The target was a PadR family transcriptional regulator from Pseudoflavonifractor, possibly a single domain of the full protein. Its binding site combined a helical surface bearing aromatic, aliphatic and charged side chains with neighbouring loops and strands. The starting design was an 88-residue minibinder that faced this site with its second and third helices. All structures and binding outcomes described here were computed, and none was measured in an experiment.

Target sequence: MSEELVKSTGKKKTSTSPEGLEENLKKGITELLVLFLLREKEMYINEMTETLAERSGGRLNVSFPYAIIYRLLDAHFIELGDKRMAPDGRRRQYYRTTEKGNVYLNDLLVVLDRFMGGVYQILDWKAGETHAQSLPSKMAVSEEGEEISGLLPVRT

Starting binder sequence: GLSKRQLEKLEPLAKTLIAAYDKQGDKDGLELAELMMDAIKKAMKGDKKSEKKVKLLFILLVDIAEAKGDSEKVKKALAKMEKILKDQ

Modelled complex:
């Protein structure tokens, strides 16, 4: 747990709960996701969150950690576009990526690919499959149905 | 750029934002408002990079407040900041 996080909020919420893990994962991936979306086109903030929710099948219903947007702007990985009328009839601030941001996105994609590849290998997960309720499975992935007893029974 | 008089007027409004976001439990708003306070203080000491950060943080805070439907206290403070930033 970073002292910076503790100072800024006065709260200590780490990965000791499922909600804490989810929060940390979202913070770690949001820069990449914002840059990826903005490579496609300029967007306003709600458009980014709605697009992530839609494309993830509802799995990424995130309110952005908006300090991440500030950091991307301050580092010139993204920049302000026009404030203009959005399709929802409201004037909204648009954001766009920069050349520097596109290069950074490529670096982040390499890091993510290596990281997730390692995690999936350890977990014995296959990319693209649903593993939400799996354990490191009935062990030999056996059709005999016998589970490795004692350690982490799914049913409790 | 921002004059010292503008920065002196912005400082209490940034304190208002910090207090409002803290009371609301809005961690993201609080972090941005604290960054804005830090940038205001550095700009008062002559740091030109921090003057740009104040303006950037203002634009972002307004955008977030509009997108989230933030409290009237936050919106009013931001509206006052806007007038100060446009006034010479």
């Amino acid at each position: 747990m970073s002292e910076e996080l503790v100072k800024s909020t006065g709260k200590k919420k780490t990965s000791t709960s499922p909600e804490g893990l989810e929060e940390n994962l979202k913070k770690g991936i949001t820069e990449l996701l914002v840059l990826f979306l903005l490579r496609e086109k300029e967007m306003y903030i709600n458009e980014m969150t709605e697009t992530l929710a839609e494309r993830s099948g509802g799995r990424l219903n995130v309110s952005f950690p908006y300090a991440i947007i500030y950091r991307l702007l301050d580092a010139h990985f993204i920049e302000l576009g026009d404030k203009r009328m959005a399709p929802d009839g409201r004037r909204r601030q648009y954001y766009r990526t920069t050349e520097k941001g596109n290069v950074y996105l490529n670096d982040l994609l390499v890091v993510l690919d290596r990281f997730m590849g390692g995690v999936y290998q350890i977990l014995d997960w296959k990319a693209g499959e649903t593993h939400a309720q799996s354990l490191p499975s009935k062990m030999a992935v056996s059709e005999e149905g016998e589970e490795i007893s004692g350690l982490l029974p799914v049913r409790t | 750029g921002l004059s010292k008089r503008q920065l002196e007027k912005l400082e209490p409004l940034a304190k208002t934002l910090i207090a409002a976001y803290d009371k609301q439990g809005d961690k993201d708003g609080l972090e941005l408002a604290e960054l804005m306070m830090d940038a205001i203080k550095k700009a008062m000491k002559g740091d030109k990079k921090s003057e740009k950060k104040v303006k950037l943080l203002f634009i972002l805070l307004v955008d977030i407040a509009e997108a989230k439907g933030d409290s009237e206290k936050v919106k009013k403070a931001l509206a006052k900041m806007e007038k100060i930033l446009k006034d010479q």

Each design was compared with the parent sequence, meaning the best one found up to that point. Substitutions were always made in the binder.

The first design changed leucine 32 to tyrosine, and the predicted interface was much less stable. From the second helix, Leu32 had rested against the target's Tyr66. The tyrosine kept that contact, reached target Phe64 and hydrogen-bonded to the backbone of target Ala67. These additions did not explain the loss, though the larger, more polar ring may have fitted poorly where a leucine had sat.

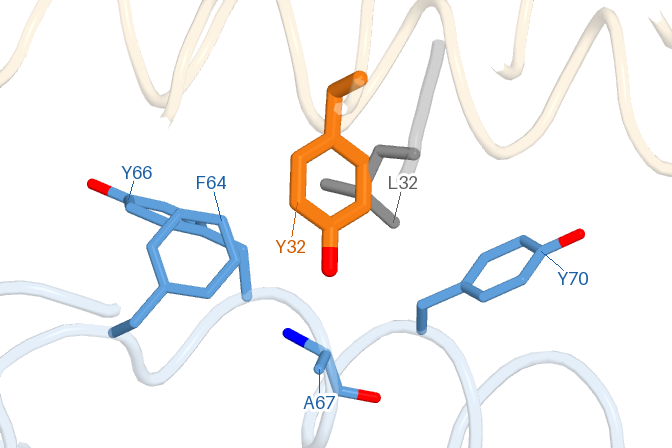
Leucine 32 to tyrosine near target Phe64, Tyr66, Ala67 and Tyr70, with the old side chain gray, the new one orange and target residues blue. In every panel, a dashed line is a polar contact in that particular model; the discussion ignores those that don't recur across predictions.

With isoleucine 59 changed to tyrosine and glutamate 66 to alanine, the binder's modelled hold was far weaker. Both third-helix residues had engaged the target's strands, Ile59 by packing against Leu80 and Glu66 through a salt bridge to Lys83. Neither replacement made a lasting contact. A hydrophobic contact and a charge pair vanished together, so their costs could not be separated.

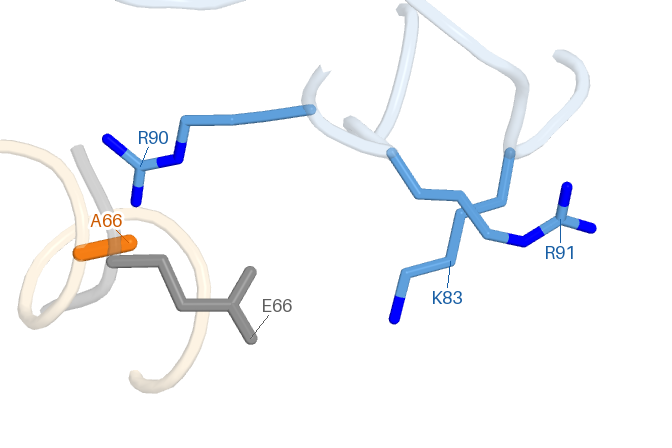
Glutamate 66 to alanine, with target Lys83, Arg90 and Arg91.

After leucine 57 was changed to isoleucine, predicted affinity was much lower. Leu57, on the third helix, had lain against the target's Tyr70. The variant could not be placed reliably on the target, so its contacts offered no explanation for the large effect of exchanging two isomers.

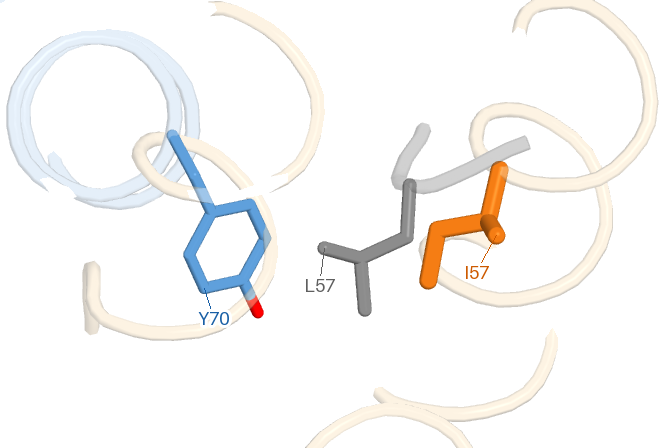
Leucine 57 to isoleucine, overlaid on the parent's pose beside target Tyr70.

Changing aspartate 63 to methionine sharply lowered computed binding. From the third helix, Asp63 had touched target Gln93 and Tyr95 and hydrogen-bonded to the latter. Methionine touched both, as well as target Tyr66, but the hydrogen bond disappeared and binder Ile59 lost contact with target Leu80. Extra nonpolar surface apparently could not replace a polar partner for Tyr95.

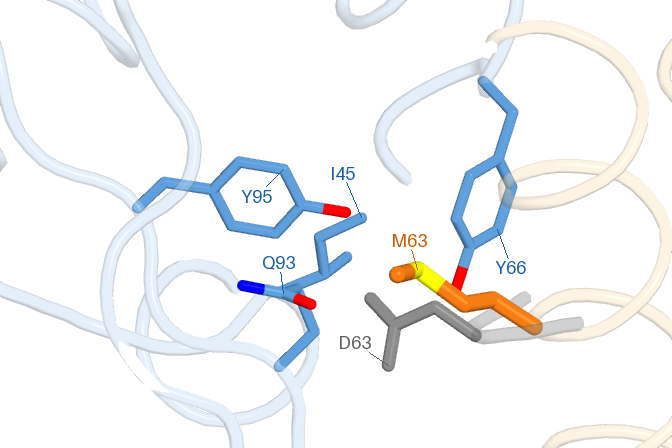
Aspartate 63 to methionine among target Ile45, Tyr66, Gln93 and Tyr95.

Substituting alanine 65 to valine seemed to leave predicted affinity about where it was. Neither side chain at this third-helix position made steady contact with the target, which probably explained the indifference. The starting design remained the parent sequence.

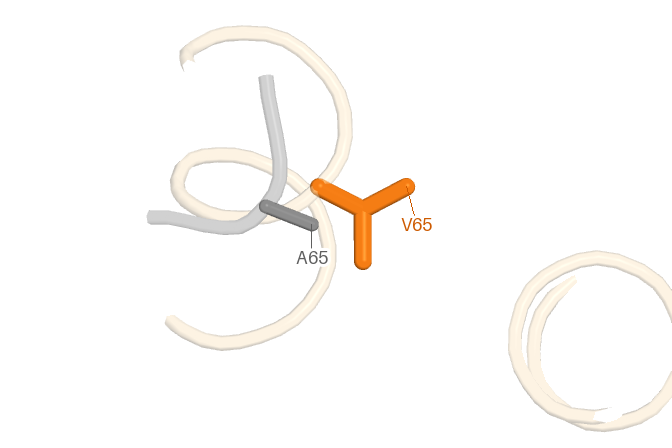
Alanine 65 to valine, with no target residue near enough to be drawn.

The next design changed lysine 52 to arginine, and its modelled interface was more stable. Lys52, on the third helix, had made no persistent contact. Arginine formed a salt bridge with target Asp74, hydrogen-bonded to the backbone of target Leu73, and both packed against and hydrogen-bonded to target His76. Since the charge was unchanged, the gain probably came from the guanidinium group, which reaches farther and can donate hydrogen bonds in several directions. This design became the parent sequence.

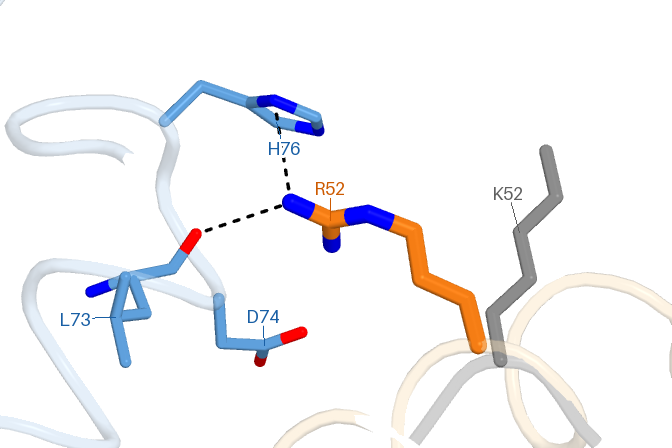
Lysine 52 to arginine, with target Leu73, Asp74 and His76.

In the isoleucine 64 to methionine variant, the predicted hold on the target was stronger. Both side chains packed from the third helix against target Tyr66, and binder Asp63 now touched that ring too. A longer side chain with no branch near the backbone may have settled more comfortably against the aromatic surface. Met64 was carried forward alongside Arg52.

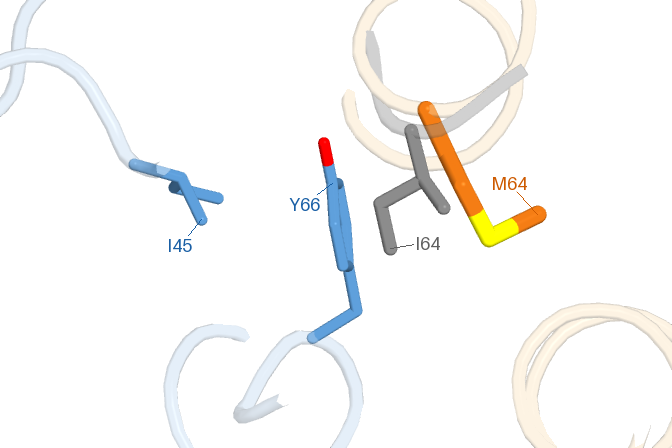
Isoleucine 64 to methionine, with target Ile45 and Tyr66.

After aspartate 28 was changed to glutamate and lysine 53 to arginine, computed affinity was higher. In the parent, Asp28 on the second helix had only grazed target Phe64. Glutamate, one carbon longer, packed against target Phe64 and Tyr66 and hydrogen-bonded to the backbone of target Tyr66 and Ala67. Binder Lys27 and Glu31 also met Phe64, although Glu31 left target Ala67.

On the third helix, Arg53 kept the lysine's salt bridge to target Asp74 but not its contact with Tyr70, and binder Arg52 lost its own bridge to Asp74. Glutamate's reach offered a plausible explanation for the gain, but neither substitution was tested alone. Both entered the parent sequence.

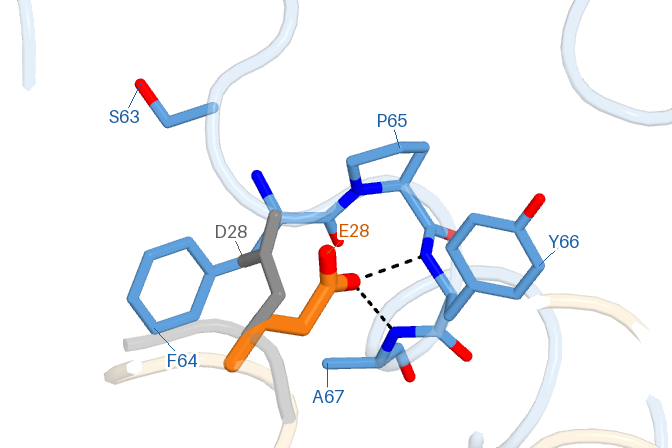
Aspartate 28 to glutamate beside target residues Ser63 through Ala67.

Changing glutamate 28 to threonine and arginine 52 to lysine lowered predicted binding. Threonine still touched target Phe64 and Tyr66 but made neither backbone hydrogen bond, while lysine lost all of the arginine's contacts with target Leu73, Asp74 and His76. Binder Lys27 and Glu31 left target Phe64 as binder Lys68 reached it. The earlier comparison at position 52 suggested that lysine bore some of the cost, leaving threonine's share unknown.

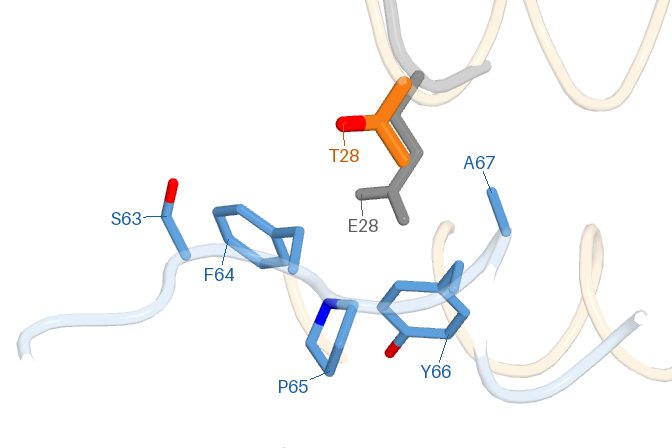
Glutamate 28 to threonine, with target Phe64, Tyr66 and Ala67.

The change of aspartate 63 to asparagine appeared to leave modelled affinity lower. Asparagine preserved the hydrogen bond to target Tyr95 but lost the packing against target Tyr66 and Gln93, and binder Glu28 lost its bond to the backbone of target Ala67. Together with the methionine result, this suggested that the site preferred the charged carboxylate itself, and that a hydrogen bond alone was not enough.

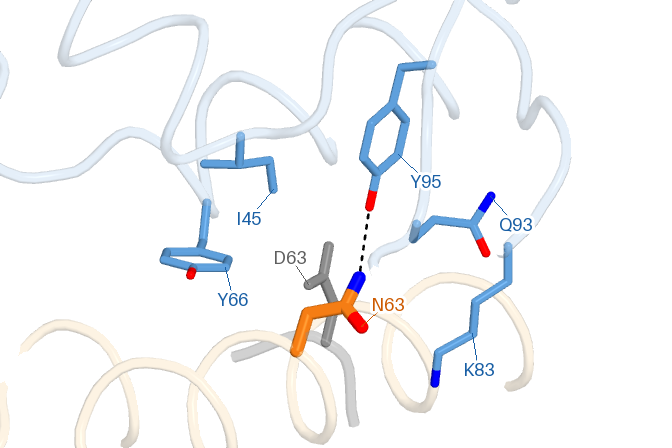
Aspartate 63 to asparagine, with target Tyr66, Lys83, Gln93 and Tyr95.

Following leucine 60 to valine, the predicted interface was about as stable as before. Leu60, on the third helix, had contacted target Ile69, Tyr70, Leu73 and Tyr95, whereas the smaller valine touched Tyr66 and Tyr70. Binder Leu32 gained contacts with target Ala67 and Tyr70, and binder Arg52 regained its salt bridge to target Asp74. These adjustments may have offset the lost packing. The parent sequence kept Leu60.

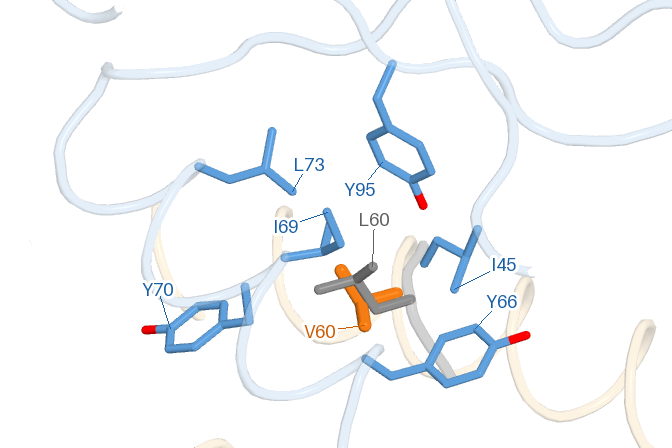
Leucine 60 to valine among target Tyr66, Ile69, Tyr70, Leu73 and Tyr95.

With glutamate 28 changed to phenylalanine and leucine 57 to methionine, the computed hold was weaker. Phe28 touched only target Phe64, and its ring could not supply the glutamate's hydrogen bonds. Met57 still lay against target Tyr70, although binder Leu35 no longer did. The missing backbone bonds were a plausible cause, but the methionine could also have contributed.

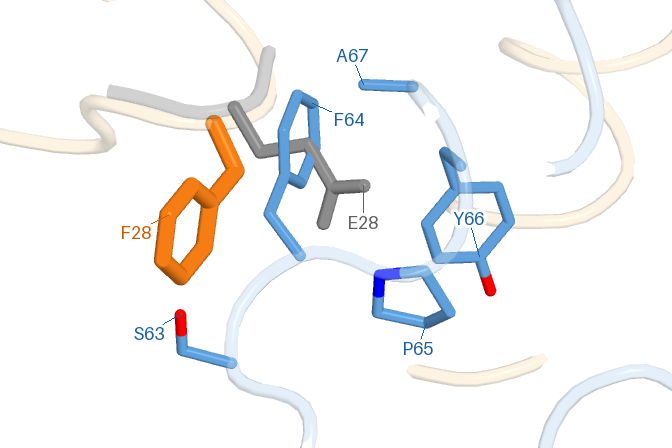
Glutamate 28 to phenylalanine, with target Phe64, Tyr66 and Ala67.

After leucine 56 was changed to tyrosine, predicted affinity was lower. Leu56, on the third helix, had packed against target Tyr70 and Leu73. Tyrosine kept Leu73 but traded Tyr70 for Leu80. Binder Glu28 and Arg52 lost their hydrogen bonds to the backbone of target Ala67 and Leu73, respectively, suggesting that the bulky ring had nudged the binder out of position.

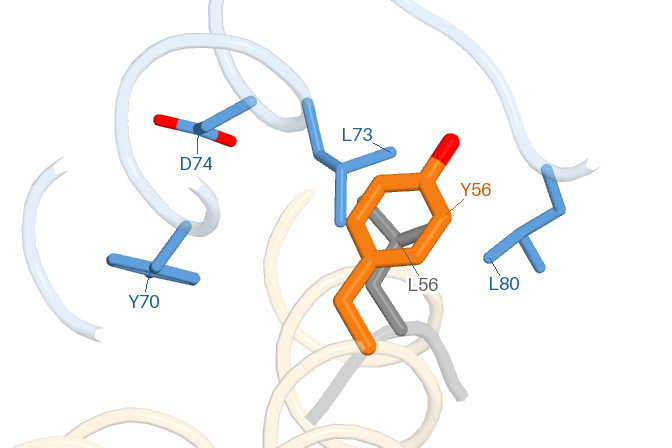
Leucine 56 to tyrosine, with target Tyr70, Leu73, Asp74 and Leu80.

Changing lysine 27 to asparagine and leucine 56 to phenylalanine lowered modelled binding. The shorter Asn27, on the second helix, lost the lysine's contact with target Phe64. Phe56 retained target Tyr70 and Leu73 and added Leu80, yet the same two backbone hydrogen bonds disappeared as with tyrosine. That repetition pointed to aromatic bulk at position 56, though a cost from Asn27 could not be excluded.

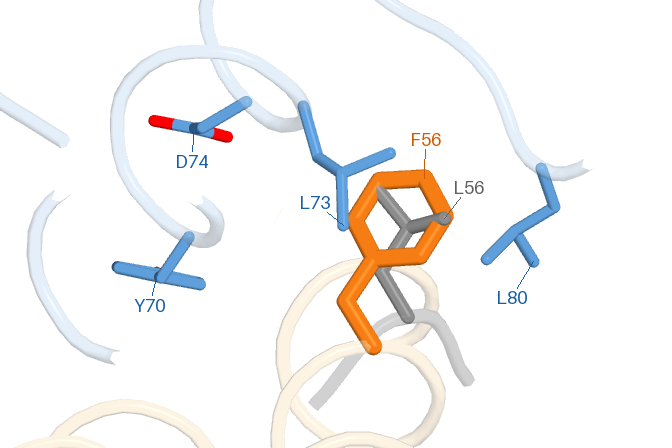
Leucine 56 to phenylalanine, with target Tyr70, Leu73, Asp74 and Leu80.

Substituting methionine 64 to phenylalanine seemed to leave computed affinity roughly where it was. The ring packed against target Tyr66, as methionine had. Binder Asp63 gained a hydrogen bond to that tyrosine, while binder Glu28 lost its bond to target Ala67. This position apparently had room for either long hydrophobic side chain, and the parent sequence kept Met64.

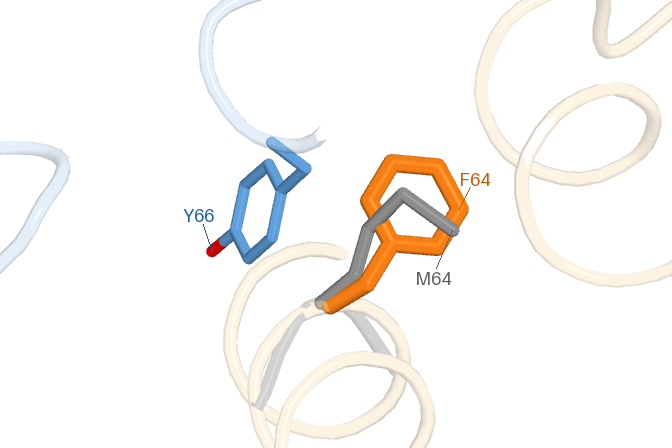
Methionine 64 to phenylalanine beside target Tyr66.

With leucine 57 changed to valine, the predicted interface was about as stable as the parent's. Valine maintained the contact with target Tyr70, although binder Glu31 and Leu32 slipped away from target Phe64 and Tyr66, respectively. Valine branches near the backbone just as isoleucine does, so branching alone could not explain the earlier isoleucine result, which had also come from a different parent. Leu57 was retained.

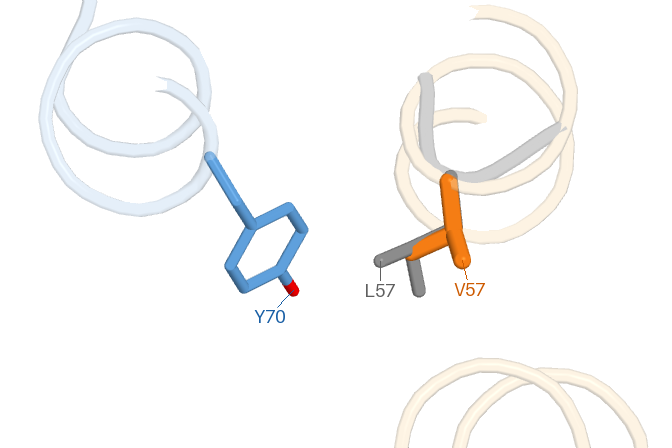
Leucine 57 to valine beside target Tyr70.

The best design overall combined four substitutions: aspartate 28 to glutamate, lysine 52 to arginine, lysine 53 to arginine and isoleucine 64 to methionine. It was predicted to bind far better than the starting design, with a confidently modelled interface.

Final binder sequence: GLSKRQLEKLEPLAKTLIAAYDKQGDKEGLELAELMMDAIKKAMKGDKKSERRVKLLFILLVDMAEAKGDSEKVKKALAKMEKILKDQ

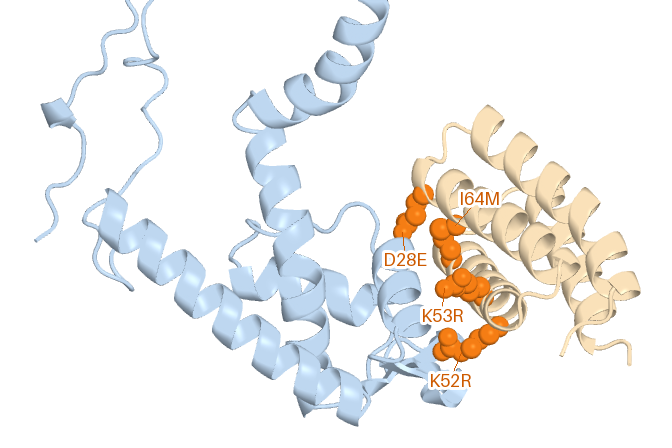
The final complex, with the target pale blue, the binder pale orange and the side chains that differ from the start shown as orange spheres.

For this target, the predictions favored hydrophobic side chains over its Tyr66, Tyr70, Leu73 and Leu80, supplied by binder Leu32, Leu35, Leu56, Leu57, Ile59, Leu60 and Met64. Valine was tolerated at binder positions 57 and 60, and phenylalanine at 64. Around this core they favored polar groups of suitable reach and charge: Arg52 for target His76 and the nearby backbone, and Asp63 for target Tyr95. The best design also used Glu28 to bond to the backbone of target Tyr66 and Ala67, Arg53 to pair with target Asp74, and Glu66 to pair with target Lys83, though none of these was tested alone.

The predictions argued against tyrosine at binder position 32, aromatic rings at 56, isoleucine at 57, neutral replacements for Asp63, and giving up Ile59 and Glu66 together. Added bulk often brought new contacts without better modelled binding, so the safer choices preserved both the packing and the surrounding hydrogen bonds.